The target is a virginiamycin B lyase family protein from Thermogutta sp., possibly a single domain of it.

Target sequence: QPEDIFVESADSIWFTAPGVSCLGRFKPSLGLGGFAMISTGGGSQPWAVKVDSEGYPWFTERAGNRIGQFFPQTIADFRWYTLPVSSSDPYDLVIGAGYIWFTENAGNRIGQLHPTTGRIREFGLPTGSAPKGLAVDTGGCVWVAESGRNRIAQWCPPYFRYVYLPLVLRNFQ

Starting nanobody, numbered sequentially along the chain: QVQLQESGGGLVQAGGSLRLSCAASGSISSKYNTTWYRQAPGKQREWVATMTSYGRPLYASSVEGRFTLSRDNAKNTVYLQMNSLKPEDTAVYYCNLRNLVDDYWGQGTQVTVSS

A model of the two together, with the target as the first chain:
């Protein structure tokens, strides 16, 4: 029922529970009673979670069509960033190169959210890409798994490059 | 800032029952998980049971079937009904209120089960 986990420290583990629409935190020092959760809104489907250097978790909401940020050091409060196009299905999320990067699985896009201004920029991928996983390399490029096209895209603004993984289909008759 | 009052501990013979109470100040019961822990002398603190903020009870295997959580939202109180008590249940029982941010502990209530 948990979907994604992020280890902030040995005693602070964040997770998403999309089936109950919650963001959660676990403190192993407290044993099984160390779990706590907060609702992100019914049906929102929080999915990927990462914690920034200031201790604030960022997460995608696939059904909610937004990026969330939670402020644990203040009154347990969220900031929401609604995606410009409805039903984009924000899937995975990474923090790097000064931005929050995310994939839009249904929208066939990469999203870039500026954490200070809240500005979202979107960069199109070909129809059928169905992007899921992504990562930011040390040079500031974003790598995206295009699940629907069985390839990896590299986004080094403003250019895309595509790397096709060898796929050997074997027929044992 | 939350004030916790645990009560209901005491001495009981094996097979008996006790009901522990964890009462919180203010209207905060739905914002927190309420967890009971226990600690016997010379042992590490042990998780006993948790009432989640949304009302789902969870139990350690050692107490499941014997202990029951309930919540009274009007009184901001979570109860731990302890039945079929065994000498092994002897411990100081602590109440904890926890959410993603806050972590409040009571001072504990002694439960002693004589054989």
């Amino acid at each position: 029922q948990p979907e994604d986990i992020f280890v902030e420290s040995a005693d602070s583990i964040w997770f998403t529970a999309p089936g109950v629409s919650c963001l959660g935190r676990f403190k192993p020092s407290l044993g099984l009673g160390g779990f706590a959760m907060i609702s992100t809104g019914g049906g929102s489907q929080p999915w990927a979670v990462k914690v920034d250097s200031e201790g604030y978790p960022w997460f995608t909401e696939r059904a909610g069509n937004r990026i969330g940020q939670f402020f644990p050091q203040t009154i347990a409060d969220f900031r929401w960033y609604t995606l410009p196009v409805s039903s984009s299905d924000p899937y995975d999320l990474v923090i790097g190169a000064g931005y929050i990067w995310f994939t839009e699985n249904a929208g066939n896009r990469i999203g870039q959210l500026h954490p200070t201004t809240g500005r979202i920029r979107e960069f199109g991928l070909p129809t059928g890409s169905a992007p899921k996983g992504l990562a930011v390399d040390t040079g500031g490029c974003v790598w995206v798994a295009e699940s629907g096209r069985n390839r990896i895209a590299q986004w080094c603004p403003p250019y895309f490059r595509y790397v096709y993984l060898p796929l050997v289909l074997r027929n044992f008759q | 800032q939350v004030q916790l009052q645990e009560s209901g501990g005491g001495l009981v013979q094996a097979g008996g029952s006790l009901r522990l109470s964890c009462a919180a100040s203010g209207s905060i019961s739905s914002k927190y998980n309420t967890t009971w822990y226990r600690q016997a002398p010379g042992k590490q603190r042990e998780w006993v049971a948790t009432m989640t903020s949304y009302g789902r009870p969870l139990y350690a295997s050692s107490v499941e079937g014997r202990f029951t959580l309930s919540r009274d939202n009007a009184k901001n109180t979570v109860y731990l009904q302890m039945n079929s008590l065994k000498p092994e249940d002897t411990a100081v029982y602590y109440c904890n209120l926890r959410n993603l941010v806050d972590d409040y502990w009571g001072q504990g209530t002694q439960v002693t089960v004589s054989s």

Every structure and outcome described here came from prediction, and no affinity was measured.

## Step 1: Y54->I

The Y54->I change in the binder's CDR2 was predicted to be neutral for binding. The tyrosine had rested against the target's M37, whereas the smaller isoleucine only grazed the target's C22. Elsewhere, the binder's L58 gained contact with the target's F35, perhaps offsetting the loss. The starting design remained the incumbent, the best design so far.

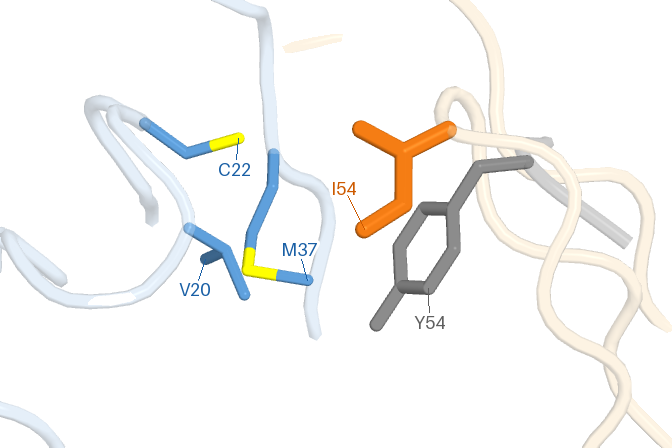
Y54->I beside target residues V20, C22 and M37, with the old side chain gray, the new one orange and the target's residues blue. Only one of the repeated predictions is pictured each time, with dashes for its possible hydrogen bonds; a bond that most other predictions lack is treated as absent in the text.

## Step 2: N33->W and T34->R

With N33->W and T34->R in CDR1, the predicted grip on the target tightened. The binder's N33 had offered a hydrogen bond to the backbone of the target's F35. Tryptophan instead lay along the target strand at F35, A36 and M37 and hydrogen-bonded to the M37 backbone. Its broad ring and NH group suit a strand offering both nonpolar surface and exposed backbone.

Binder position 34 made no lasting contact before or after, although the paired mutations could not be credited separately. The binder's K31 also gained a salt bridge to the target's D77, while its R98 and L100 shifted some contacts. This variant became the incumbent.

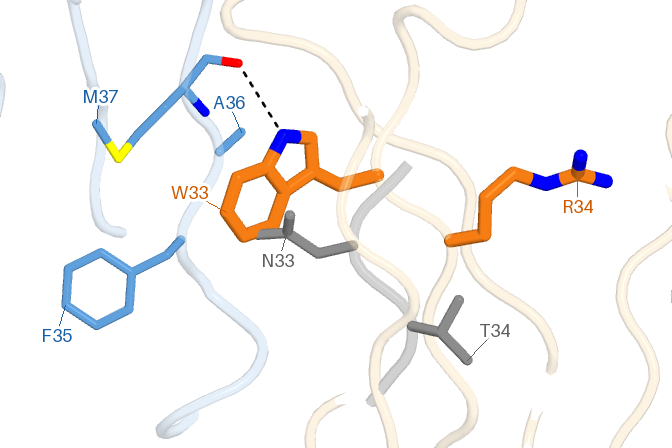
N33->W and T34->R, shown with target residues F35, A36 and M37.

## Step 3: R98->T and D103->L

In the variant with R98->T and D103->L, both in CDR3, the modelled interaction was greatly weakened. The binder's R98 had lain against the target's helical L30 and G34, hydrogen-bonding to the backbone of G33, G34 and F35. The binder's D103 had formed a salt bridge with the target's K27. Threonine lacks arginine's reach and leucine has no charge, so either loss could have mattered. The variant could not be placed reliably on the target and was dropped.

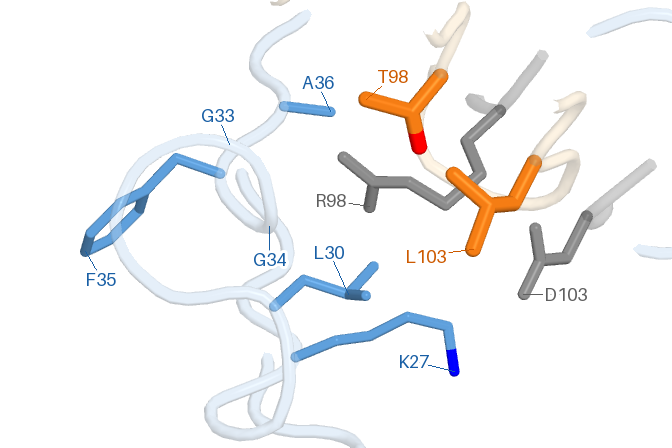
R98->T and D103->L, shown with target residues K27, L30 and G33 to A36.

## Step 4: R98->E and L100->F

Together, R98->E and L100->F sharply lowered predicted affinity. Glutamate cannot donate arginine's hydrogen bonds to backbone carbonyls. The binder's L100 had nestled among the target's W14, L23, G24, R25, A36, I38 and F70, a largely nonpolar pocket where a rigid phenyl ring might fit poorly. No dependable binding geometry emerged to test either idea, and the incumbent stayed.

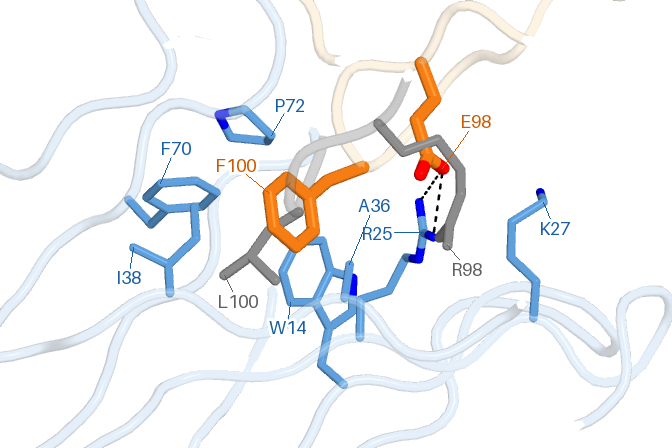
L100->F and R98->E, shown with target residues including W14, R25, K27, I38 and F70.

## Step 5: Y32->F, Y54->F, D102->E and D103->E

Under Y32->F, Y54->F, D102->E and D103->E, interaction with the target was predicted to be favoured. Binder position 32 stayed out of steady contact. Y54 had by now lost its contact too, and phenylalanine there brushed the target's C22 and M37. In the binder's CDR3, the longer E102 settled against the target's P72, which aspartate had only skimmed, and E103 kept the salt bridge to the target's K27.

Slightly fuller contact with the charges preserved may explain the gain, but no single mutation was isolated. All four entered the incumbent.

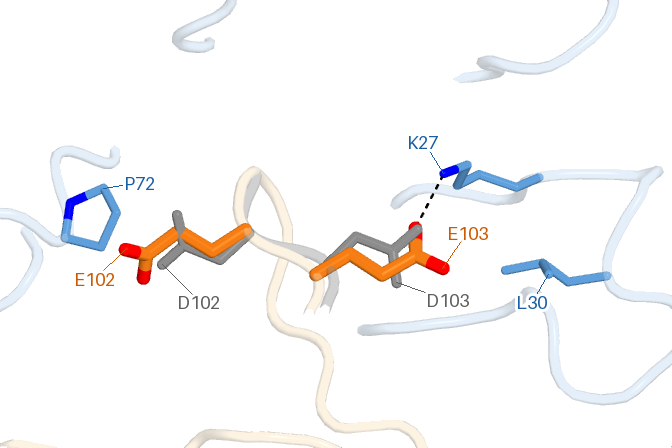
D103->E and D102->E, shown with target residues K27, L30 and P72.

## Step 6: K31->N, L100->D, V101->L and E102->S

With K31->N, L100->D, V101->L and E102->S, the binder was expected to grip the target far worse. Asparagine removed the charge that had paired with the target's D77, and aspartate put a charge where leucine had filled the pocket. The binder's V101 had sat against the target's Y56, F70 and P72, and leucine altered that shape, while serine shortened the side chain beside P72. The variant's position was too uncertain to apportion blame, and it was discarded.

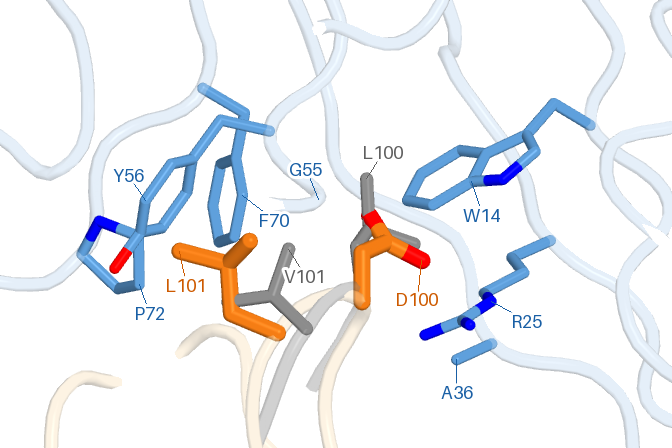
L100->D and V101->L laid onto the incumbent's pose, with target residues including W14, R25, Y56, F70 and P72.

## Step 7: W33->F and R98->Q

The W33->F and R98->Q changes were predicted to hurt binding badly. Phenylalanine is aromatic but lacks the ring NH available to tryptophan for bonding to the target's M37 backbone. Glutamine is polar but shorter than arginine, which had reached the target's G33 and F35 backbone. Loose chemical resemblance apparently was not enough for at least one of them. No trustworthy complex was obtained, and the incumbent stood.

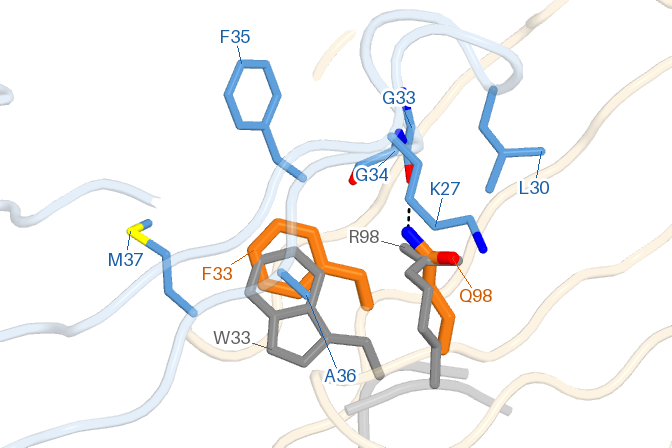
R98->Q and W33->F, shown with target residues K27, L30 and G33 to M37.

## Step 8: W33->G, L100->G, V101->G and E103->D

The computed grip of the W33->G, L100->G, V101->G and E103->D variant loosened drastically. The glycines stripped away the side chains that had covered the target's F35 to M37 strand, filled its W14 pocket and met its Y56, F70 and P72. They probably also made the loops floppier. Aspartate at binder position 103 had paired with the target's K27 earlier, making it the least likely culprit. The variant found no reliable placement and was set aside.

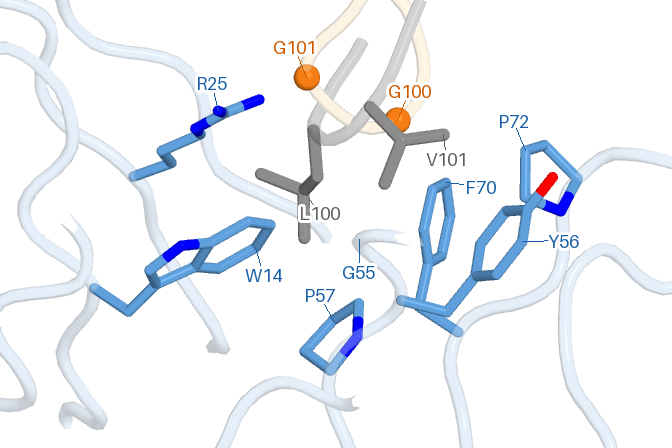
L100->G and V101->G laid onto the incumbent's pose, with target residues including W14, R25, Y56, F70 and P72.

## Step 9: E102->H

In the E102->H variant, the predicted interaction was preserved. Glutamate had leaned on the target's P72, while histidine only lightly touched P72 and the neighbouring target residue Y56. The glutamate had formed no salt bridge, which may explain why its charge was dispensable. The incumbent kept E102.

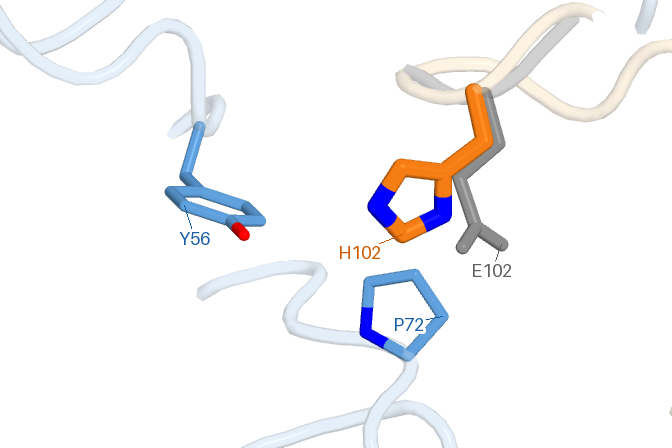
E102->H, shown with target residues Y56 and P72.

## Step 10: S29->D, F54->Y, R98->T and V101->R

Combining S29->D, F54->Y, R98->T and V101->R lowered the expected affinity steeply. The binder's S29 had just reached the target's D77, so aspartate risked charge repulsion. Tyrosine at 54 had been tolerated before. Threonine again removed R98's backbone bonding, and arginine brought a long, charged side chain to valine's place among the target's rings. These remained possible causes only, since the modelled complex was unreliable. The incumbent was retained.

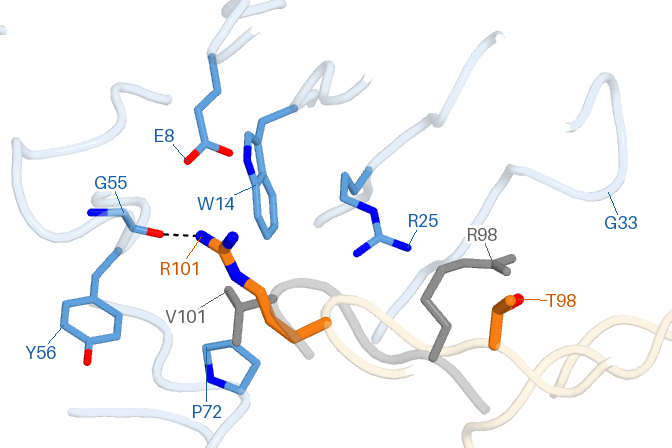
V101->R and R98->T, shown with target residues including W14, R25, G33, Y56 and P72.

## Step 11: S53->G

Under S53->G in CDR2, the modelled interaction was favoured. Serine had only grazed the target's M37, and glycine made no steady contact, but the binder's neighbouring F54 now reached the target's I38. Glycine permits backbone angles that other residues resist, so it may have let the loop seat that ring better. The mutation was carried into the incumbent.

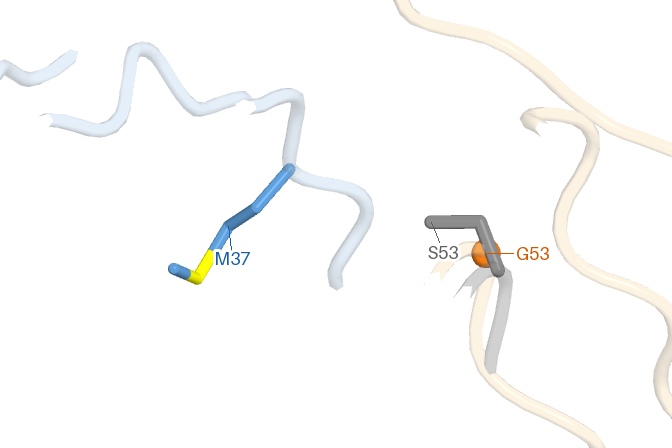
S53->G, shown with target residue M37.

## Step 12: T50->S, N99->R, L100->I and V101->Y

With T50->S, N99->R, L100->I and V101->Y, the predicted grip was much worse. The binder's T50 had made only glancing contact with the target's G33, but N99, L100 and V101 had all met the target's F70. Arginine and tyrosine added bulk there, and isoleucine moved leucine's branch closer to the backbone. Crowding was a plausible cause, though no clear binding arrangement emerged to confirm it. None of the mutations was kept.

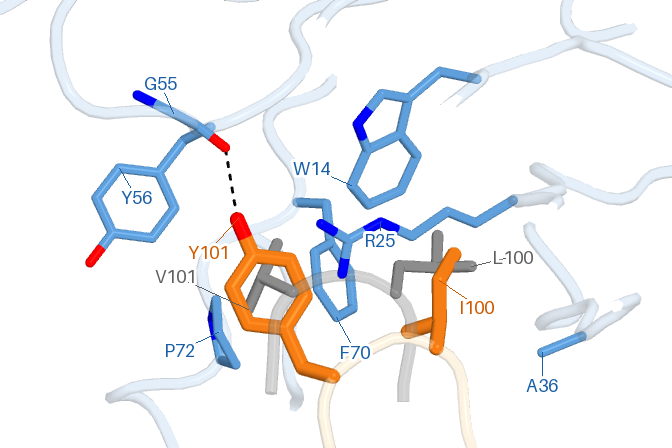
L100->I and V101->Y, shown with target residues including W14, R25, Y56, F70 and P72.

## Step 13: R98->Y and N99->S

The R98->Y and N99->S changes were computed to hurt binding severely. Tyrosine is large, but its stiff ring and lone hydroxyl are poor substitutes for arginine's flexible reach to the target's G33 and F35 backbone. Serine offered less surface to the target's F70 than asparagine had. The variant could not be positioned with confidence, and the incumbent held.

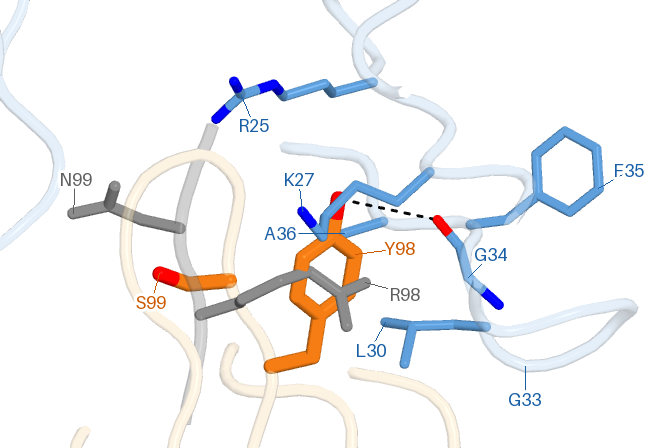
R98->Y and N99->S, shown with target residues including R25, K27, L30, G33 and F35.

## Step 14: L100->K

The predicted grip of the L100->K variant loosened dramatically. Leucine had occupied the pocket lined by the target's W14, I38 and F70, with its backbone hydrogen-bonded to the target's R25. With lysine, no credible bound arrangement remained. This lone mutation showed that the position mattered in its own right, probably because the pocket suits leucine's shape and offers little to a buried charge. The incumbent kept L100.

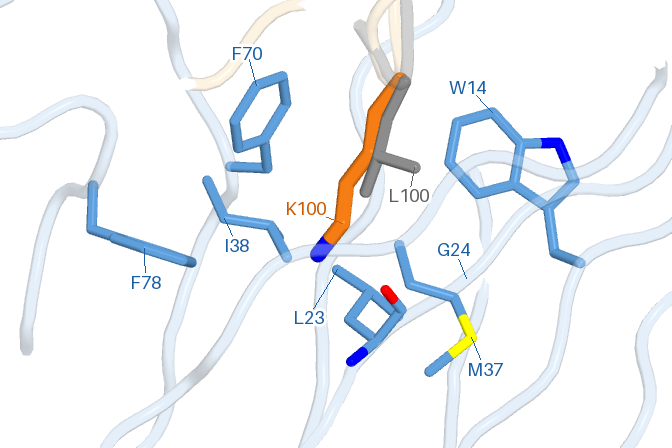
L100->K laid onto the incumbent's pose, with target residues including W14, L23, G24, I38 and F70.

## Step 15: V101->G

In the V101->G variant, the computed interaction was greatly weakened. Valine had fitted against the target's Y56, F70 and P72, whereas glycine merely brushed its R25 and P72. The binder also lost N99's contact with the target's F70 and K31's salt bridge to the target's D77, although L100 gained contact with the target's M37. Valine therefore seemed both to cover a nonpolar patch and to steady the binder's position. It stayed in the incumbent.

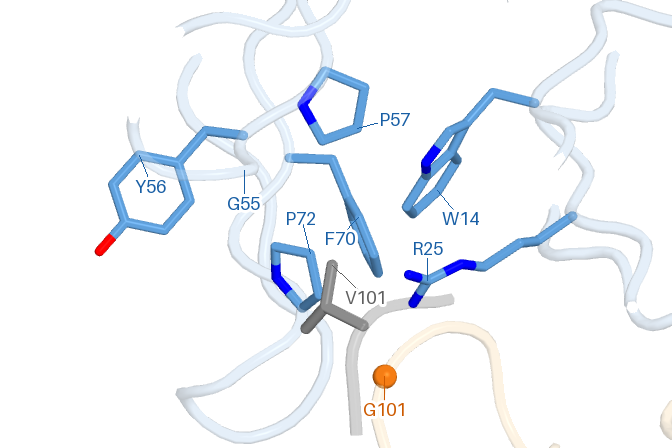
V101->G, shown with target residues including R25, Y56, F70 and P72.

## Step 16: W33->F, R98->Q, N99->I and L100->F

Together, W33->F, R98->Q, N99->I and L100->F cut predicted affinity heavily. The first two repeated step 7, compromising the hydrogen bonds to the target's backbone. The others put more hydrophobic bulk beside the target's F70 and in its pocket, which provided no rescue. The binding geometry was again unresolved, and the incumbent was unchanged.

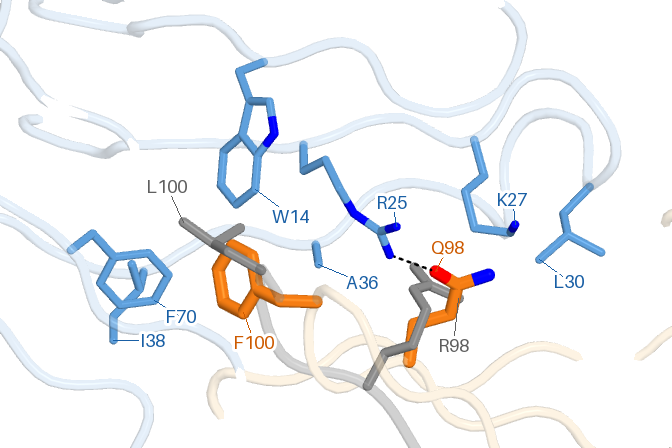
L100->F and R98->Q, shown with target residues including W14, R25, L30, I38 and F70.

## Step 17: W33->N

Under W33->N, the predicted interaction was strongly disfavoured. Asparagine regained its original hydrogen bond to the target's F35 backbone but gave up tryptophan's cover of F35 to M37 and its bond to M37. The binder's K31, Y37 and F54 also lost interactions with the target's D77, G33 and M37, respectively, while L100 picked up M37. Because the binder's R34 was still present, this reversal isolated the tryptophan's value, and the incumbent kept it.

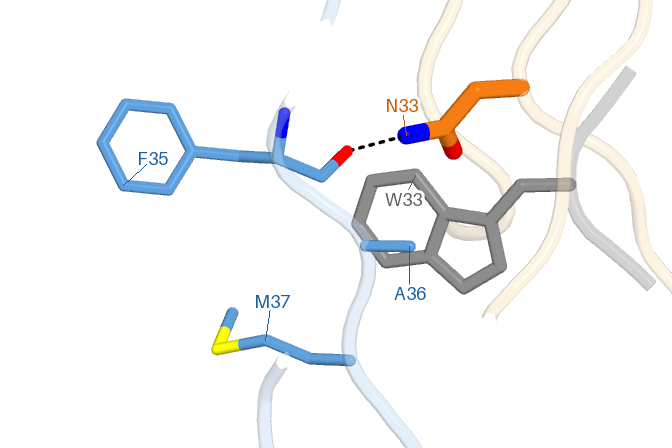
W33->N, shown with target residues F35, A36 and M37.

## What the predictions favour

The best design was the incumbent from step 11, carrying Y32->F, N33->W, T34->R, S53->G, Y54->F, D102->E and D103->E. It was predicted to bind far better than the start, with moderate confidence in the modelled interface.

Final sequence: QVQLQESGGGLVQAGGSLRLSCAASGSISSKFWRTWYRQAPGKQREWVATMTGFGRPLYASSVEGRFTLSRDNAKNTVYLQMNSLKPEDTAVYYCNLRNLVEEYWGQGTQVTVSS

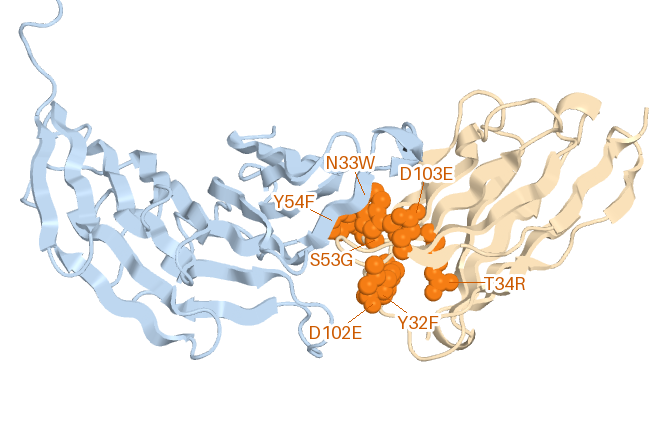
The final complex, with the target pale blue, the binder pale orange and side chains that differ from the start shown as orange spheres.

The predictions favour a binder with tryptophan at 33 along the target's F35 to M37 strand, leucine at 100 in its W14, I38 and F70 pocket, and valine at 101 against its Y56, F70 and P72. Single mutations supported each of these. They also favour arginine at 98 for bonding to the target's backbone: every variant lacking it fared far worse, although it was never changed alone.

Around that core, the binder's K31 and E103 paired with the target's D77 and K27, and its unmutated framework residues Y37, W47 and W105 covered the target's L30 to G33 stretch. Glycine at 53 was favoured next to F54, while positions 54 and 102 tolerated some variation. The changes to avoid, by these predictions, are shrinking the side chains at 33 or 101, putting a charge at 100 and replacing R98. Extra bulk at 99 to 101 is also suspect, though it was tested only alongside other mutations.